How does a small protein grip a surface where greasy side chains lie beside long, charged ones? Nonpolar groups favor burial, while charges give up water reluctantly unless they find a partner. Such a surface, formed by helices, strands and loops, is found on the plasmid stabilization system protein ParE from Parabacteroides.

The target sequence is: MNNGYNIEWSDQATLDFEEIVQFLFNIWGETIVRKFVRSVDNELIRISTFPYAFPASSLKTGIRRCVLSKFNTIYYQVKDQTIYIVTIHDNRSNPELLKKKL

The starting 91-residue minibinder is: MLEEFKRDLTKIFEKTIRRYPDAARRLRRYLRKIKRARTPRELFEVLVKVMSDMMDAPPDDPLVMLDDRFFGVVPKVNAEVKKEKAARAAQ

Structure prediction before any mutation:
């Protein structure tokens, strides 16, 4: 168990995660899904350990971003002892969609 | 269909090699595996490895810069893997 922050997932982030998992499974199969899930878990540990080490997003005050890969970025917010996962964004999608989710 | 996929993938990788010649040795290792694949399943396994390595790579890695047509080929190869599996189950 980490020593820091609770992790809470927004409804949007939960939906994003589920959609990404389904897409990866349909195209690439279980191997890539497991890698994606492990990557998310590892970066959430890093975020909870060093919540302010990742860059602030210029798109909205108080939001930080953690790049998972070429394909995905975690957008999160630190409130008290909680890390609130706002969205897991597809880096290749329309940037206007990201603004709506933040 | 297998040889067509290999030709398409070769064009994609060679384009990236021309753009990033200092990565040619590494990228040609993938091409060698692609060319050696004897079945759609073997080819798909190579493509899964490429994707896995792409997911680990920093954003400026030439592997990350593969032409987006790569992602169009993958579902077609997977469809052939599924056809091959269904044909064996029906026999």
């Amino acid at each position: 168990m980490n020593n820091g922050y609770n992790i809470e997932w927004s409804d949007q982030a939960t939906l994003d995660f589920e959609e990404i998992v389904q897409f990866l499974f349909n195209i690439w199969g279980e191997t890539i899904v497991r890698k994606f899930v492990r990557s998310v878990d590892n970066e959430l540990i890093r975020i909870s350990t060093f919540p302010y080490a990742f860059p602030a997003s210029s798109l909205k005050t108080g939001i930080r971003r953690c790049v998972l890969s070429k394909f995905n970025t975690i957008y999160y917010q630190v409130k008290d002892q909680t890390i609130y996962i706002v969205t897991i964004h597809d880096n290749r999608s329309n940037p206007e969609l990201l603004k709506k989710k933040l | 269909m297998l040889e067509e996929f290999k030709r398409d993938l070769t064009k994609i990788f060679e384009k990236t090699i021309r753009r990033y010649p200092d990565a040619a040795r590494r990228l040609r290792r993938y091409l060698r595996k692609i060319k050696r694949a004897r079945t759609p399943r073997e080819l798909f396994e190579v493509l899964v490895k490429v994707m896995s390595d792409m997911m680990d790579a920093p954003p400026d890695d030439p592997l990350v810069m593969l032409d987006d047509r790569f992602f169009g080929v993958v579902p077609k190869v997977n469809a052939e893997v599924k056809k091959e599996k269904a044909a064996r189950a029906a026999q």

The structures and binding effects described here may be plausible, but all are computed and none is measured. Every mutation is in the binder, and each design is compared with the parent sequence, the best found so far.

What do V48W, L66K and V74H do together? In helix 3, V48 touches the target's T31 and I32. Loop residue L66 grazes target K70, and V74 in helix 4 rests on target W28.

Result: Predicted affinity is much lower, and no reliable binding pose emerges. Larger rings may crowd the interface, but no single mutation can be blamed.

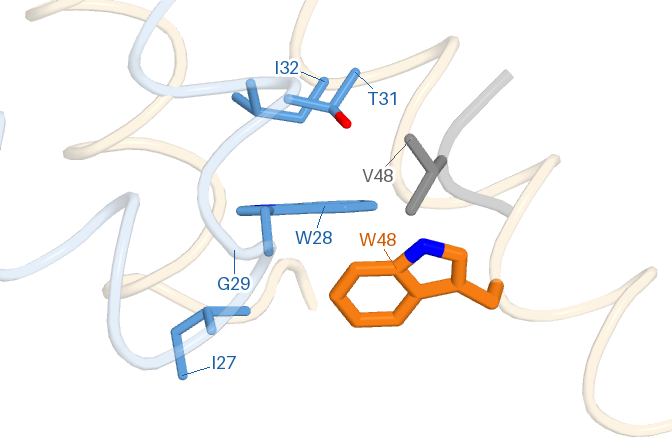
V48W, overlaid on the parent's pose near target W28, T31 and I32, with the old side chain gray, the new one orange and target residues blue. Here and below, any dashes link polar atoms that lie close in one sampled model; the discussion ignores those that don't recur across predictions.

What about M51F alone? M51, in helix 3, lies against the target's W28, I32 and F71.

Result: Predicted binding is weaker. The ring adds target L24 to these contacts, but binder S52 loses its hydrogen bond to target K35, perhaps because the helix shifts.

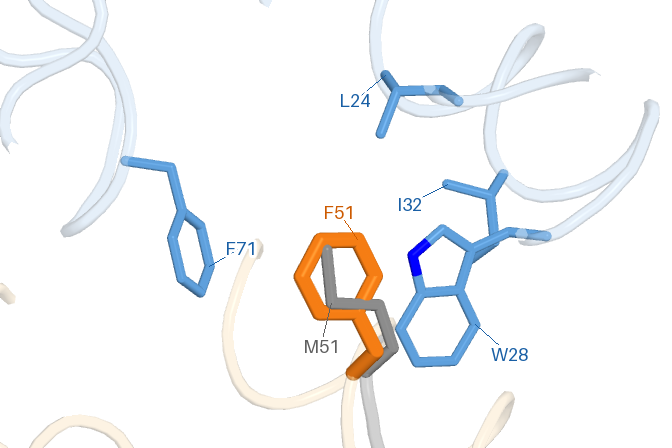
M51F with target L24, W28, I32 and F71.

How do D56S, D68H and F70L fare? D56 in helix 3 and D68 in helix 4 form salt bridges with target K35 and R92, respectively, while F70 contacts target W28.

Result: The combination is expected to hurt greatly, leaving the pose uncertain. Removing both acids from a basic site is a plausible cause, though the lost ring may also matter.

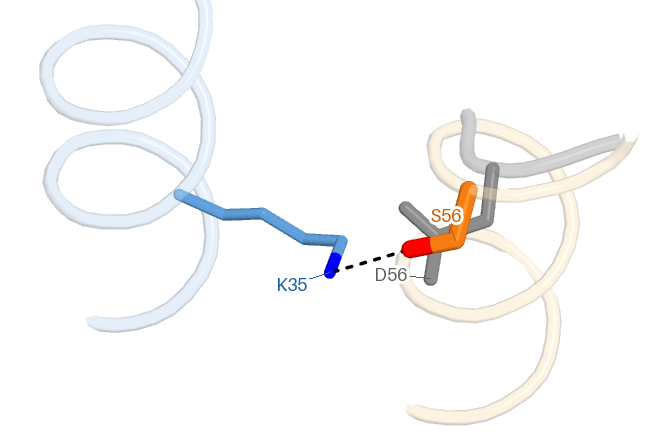
D56S beside target K35.

Suppose helix 3 receives F44Q, M51F and S52E? F44 touches target W28, M51 sits among the target's nonpolar residues, and S52 hydrogen-bonds to target K35.

Result: Predicted affinity is far lower, with no dependable pose. Glutamate could in principle pair with the lysine, but its effect cannot be separated from the others.

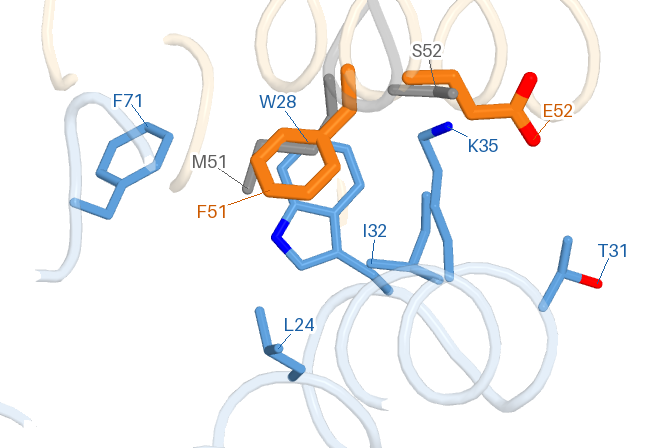
M51F and S52E near target W28, I32, K35 and F71.

And F44W, M51L and M55Y in the same helix? F44 and M51 both meet target W28, while M55 nestles among target I32, K35, F36 and F71.

Result: Binding is predicted to be much weaker, and the binder cannot be placed reliably. Flexible methionines may fit where branched or rigid replacements do not.

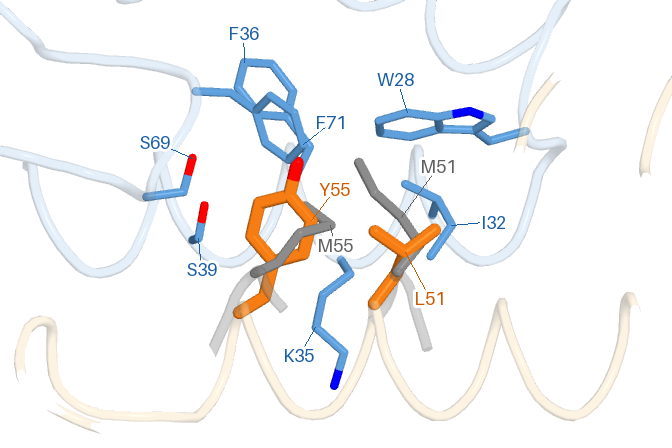
M55Y and M51L near target W28, I32, F36 and F71.

What follows from L47V and V64I? L47 in helix 3 brushes target W28. Loop residue V64 leans on target K70 and makes a backbone hydrogen bond with it.

Result: The pair is expected to hurt. Both positions keep their contacts, yet the bond from binder S52 to target K35 disappears, possibly through subtle repacking.

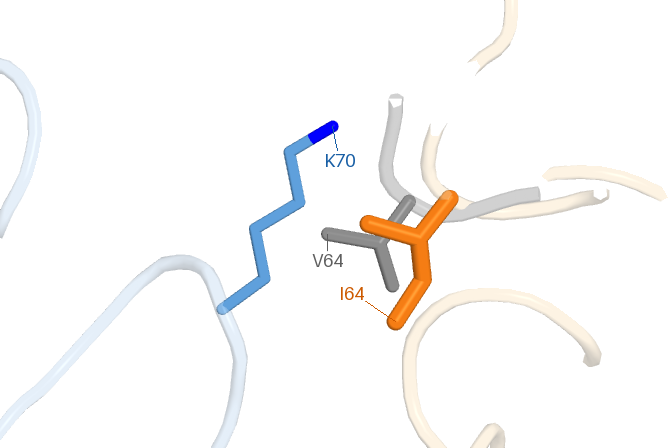
V64I beside target K70.

How does V74R affect the spot where valine meets target W28?

Result: Predicted affinity is much lower, and no convincing pose remains. Arginine can stack on tryptophan, but this position probably suits a compact, nonpolar group.

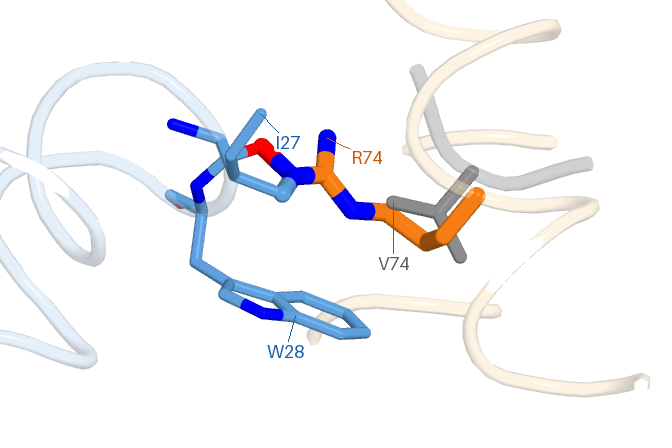
V74R near target I27 and W28.

What if M51F comes with N78Q? M51 contacts target W28, I32 and F71, and N78 in helix 4 hydrogen-bonds to the backbone of target I27.

Result: Predicted binding is stronger, and this becomes the parent sequence. F51 reaches target L24, binder V48 gains contact with target W28, and Q78 only skims target N26 and I27. Since M51F alone is unfavorable, N78Q makes the difference here, perhaps by letting the ring settle.

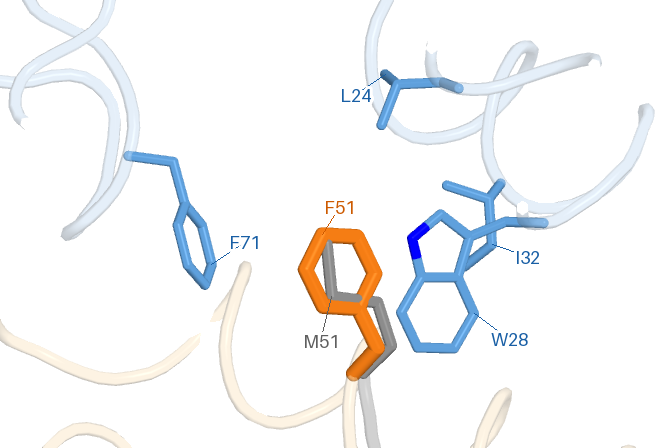
M51F among target L24, W28, I32 and F71.

Where do F51Y, D56T and V64A lead? F51 occupies the target's nonpolar patch, D56 pairs with target K35, and V64 lies along target K70.

Result: Predicted affinity is far lower. Y51 keeps the ring's contacts, but T56 touches K35 without a salt bridge, and A64 retains only the backbone bond. These losses may outweigh a new backbone bond between binder L66 and target K70.

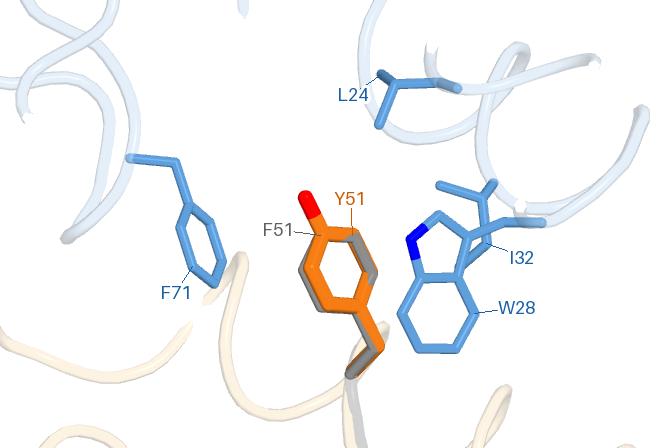
F51Y with target L24, W28, I32 and F71.

What does P59L do in the loop after helix 3, where proline hardly reaches target V67?

Result: The mutation is expected to help and is kept. Leucine lies against target V67, S69 and K70, probably extending the buried surface with its longer reach.

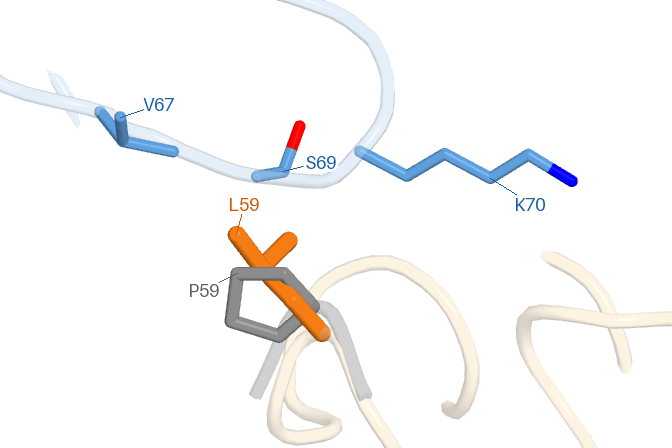
P59L near target V67, S69 and K70.

How about V64T, L66V and R69K? V64 is bonded through the backbone to target K70, L66 grazes that lysine, and R69 in helix 4 has no lasting target contact.

Result: Predicted affinity is higher, so all three enter the parent sequence. Threonine, shaped like valine, preserves the packing and backbone bond. Contacts at the mutated positions are unchanged and do not explain the gain.

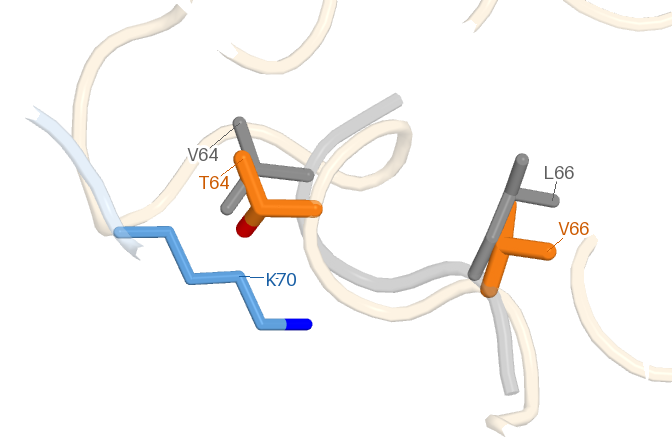
V64T and L66V beside target K70.

What happens with T39D in a loop and A79Y in helix 4? Neither original residue steadily touches the target.

Result: Predicted binding is essentially unchanged, and the parent sequence stays. The replacements also remain out of contact, which probably explains the indifference.

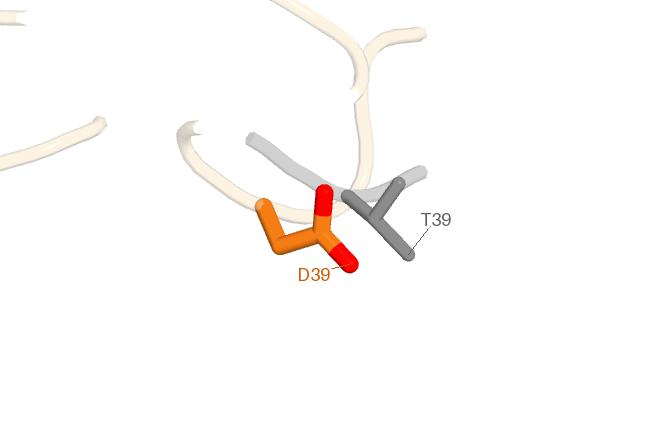
T39D, with no target residue close enough to draw.

What of P40L, F44K and P75A? F44 rests on target W28, while the prolines, in helices 3 and 4, make no steady contact.

Result: Together they are expected to help, and all carry forward. K44 hydrogen-bonds to the backbone of target I27, while binder Q78 gives up a bond to that backbone. L40 and A75 stay off the interface, although replacing prolines may steady the helices, so the credit is uncertain.

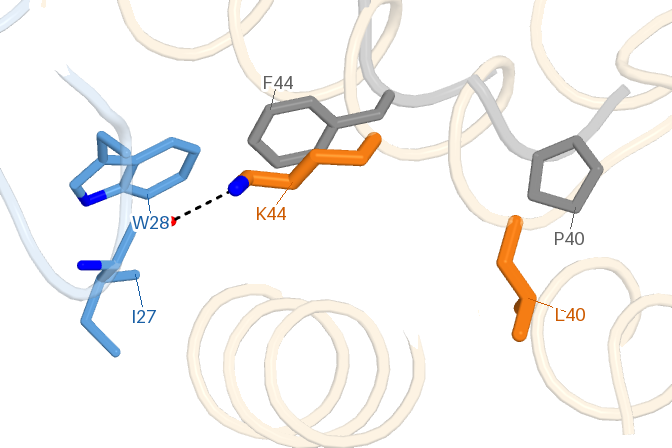
F44K and P40L, with target I27 and W28.

What does F51L do to the position facing target L24, W28, I32 and F71?

Result: Predicted binding is much weaker, with no trustworthy pose. Being nonpolar seems insufficient: branched leucine may lack both the ring's breadth and methionine's flexible reach.

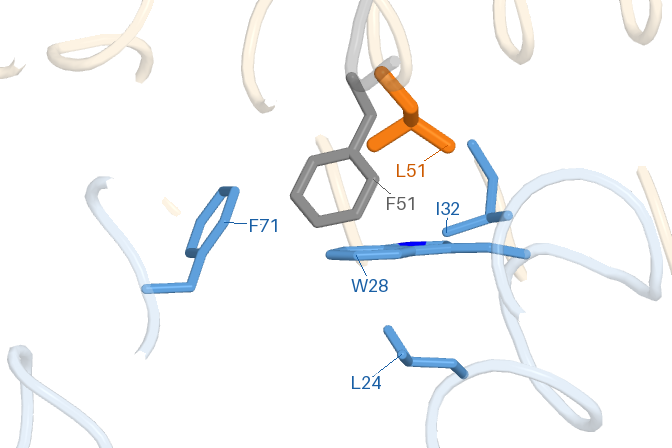
F51L among target L24, W28, I32 and F71.

And F71D in helix 4? The binder's F71 touches W28, R92 and the target's own F71.

Result: This is expected to hurt severely. Aspartate forms a salt bridge with target R92 but abandons both aromatic partners. The new charge pair apparently cannot repay the lost packing.

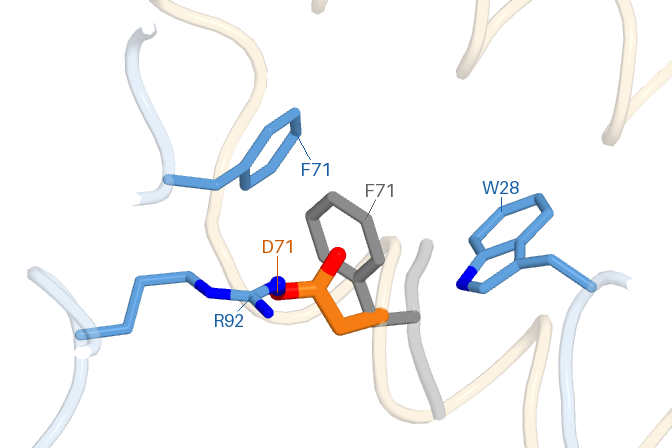
Binder F71D near target W28, F71 and R92.

What about F51Y by itself, adding a hydroxyl to the ring that meets target L24, W28, I32 and F71?

Result: Predicted affinity is about the same, and the parent sequence keeps F51. Tyrosine makes the same contacts, suggesting that the ring is what counts. The earlier loss with F51Y therefore probably comes from D56T, V64A or both, though the background differs.

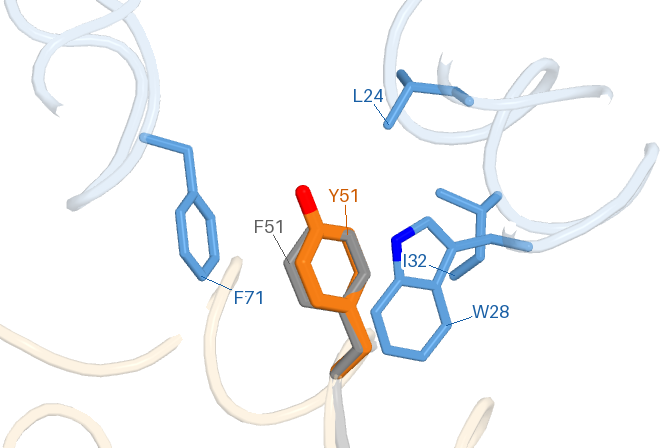
F51Y beside target L24, W28, I32 and F71.

How do S52Q and M54F play out in helix 3? S52 hydrogen-bonds to target K35, and M54 contacts target F71.

Result: Predicted binding is far weaker, and the pose becomes unreliable. Either bulkier side chain could crowd the interface.

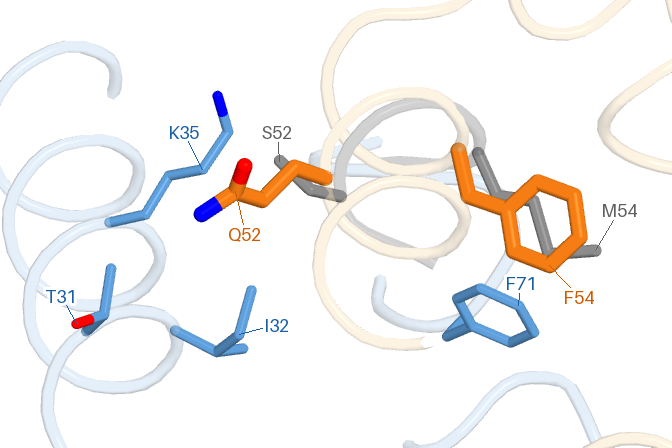
S52Q and M54F near target I32, K35 and F71.

The best design carries P40L, F44K, M51F, P59L, V64T, L66V, R69K, P75A and N78Q. Its interface is confidently modelled, and its predicted affinity is much higher than at the start.

Its sequence is: MLEEFKRDLTKIFEKTIRRYPDAARRLRRYLRKIKRARTLRELKEVLVKVFSDMMDAPLDDPLTMVDDKFFGVVAKVQAEVKKEKAARAAQ

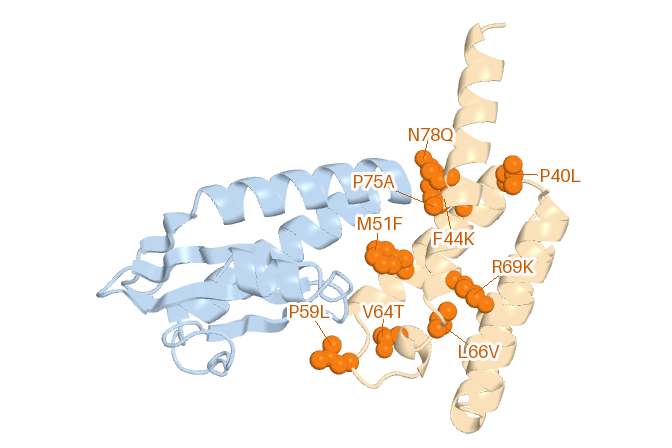
The final complex, with the target pale blue, the binder pale orange and side chains that differ from the start as orange spheres.

What, then, does this target want? The predictions favor a nonpolar core over its L24, W28, I32, F36 and F71. The binder supplies phenylalanine or tyrosine at 51 (with Q78 present), phenylalanine at 71, compact valines at 48 and 74, and methionines at 54 and 55. Binder L59 extends this cover to target V67 and K70.

Around the core, the favored design pairs binder S52 and D56 with target K35, and D68 with target R92. Binder T64 holds target K70, while K44 and Q78 bond to the target backbone at I27 and N26. Many of these preferences rest on grouped mutations and remain tentative. The clearest things the predictions advise avoiding are leucine at binder position 51, aspartate at 71 and arginine at 74.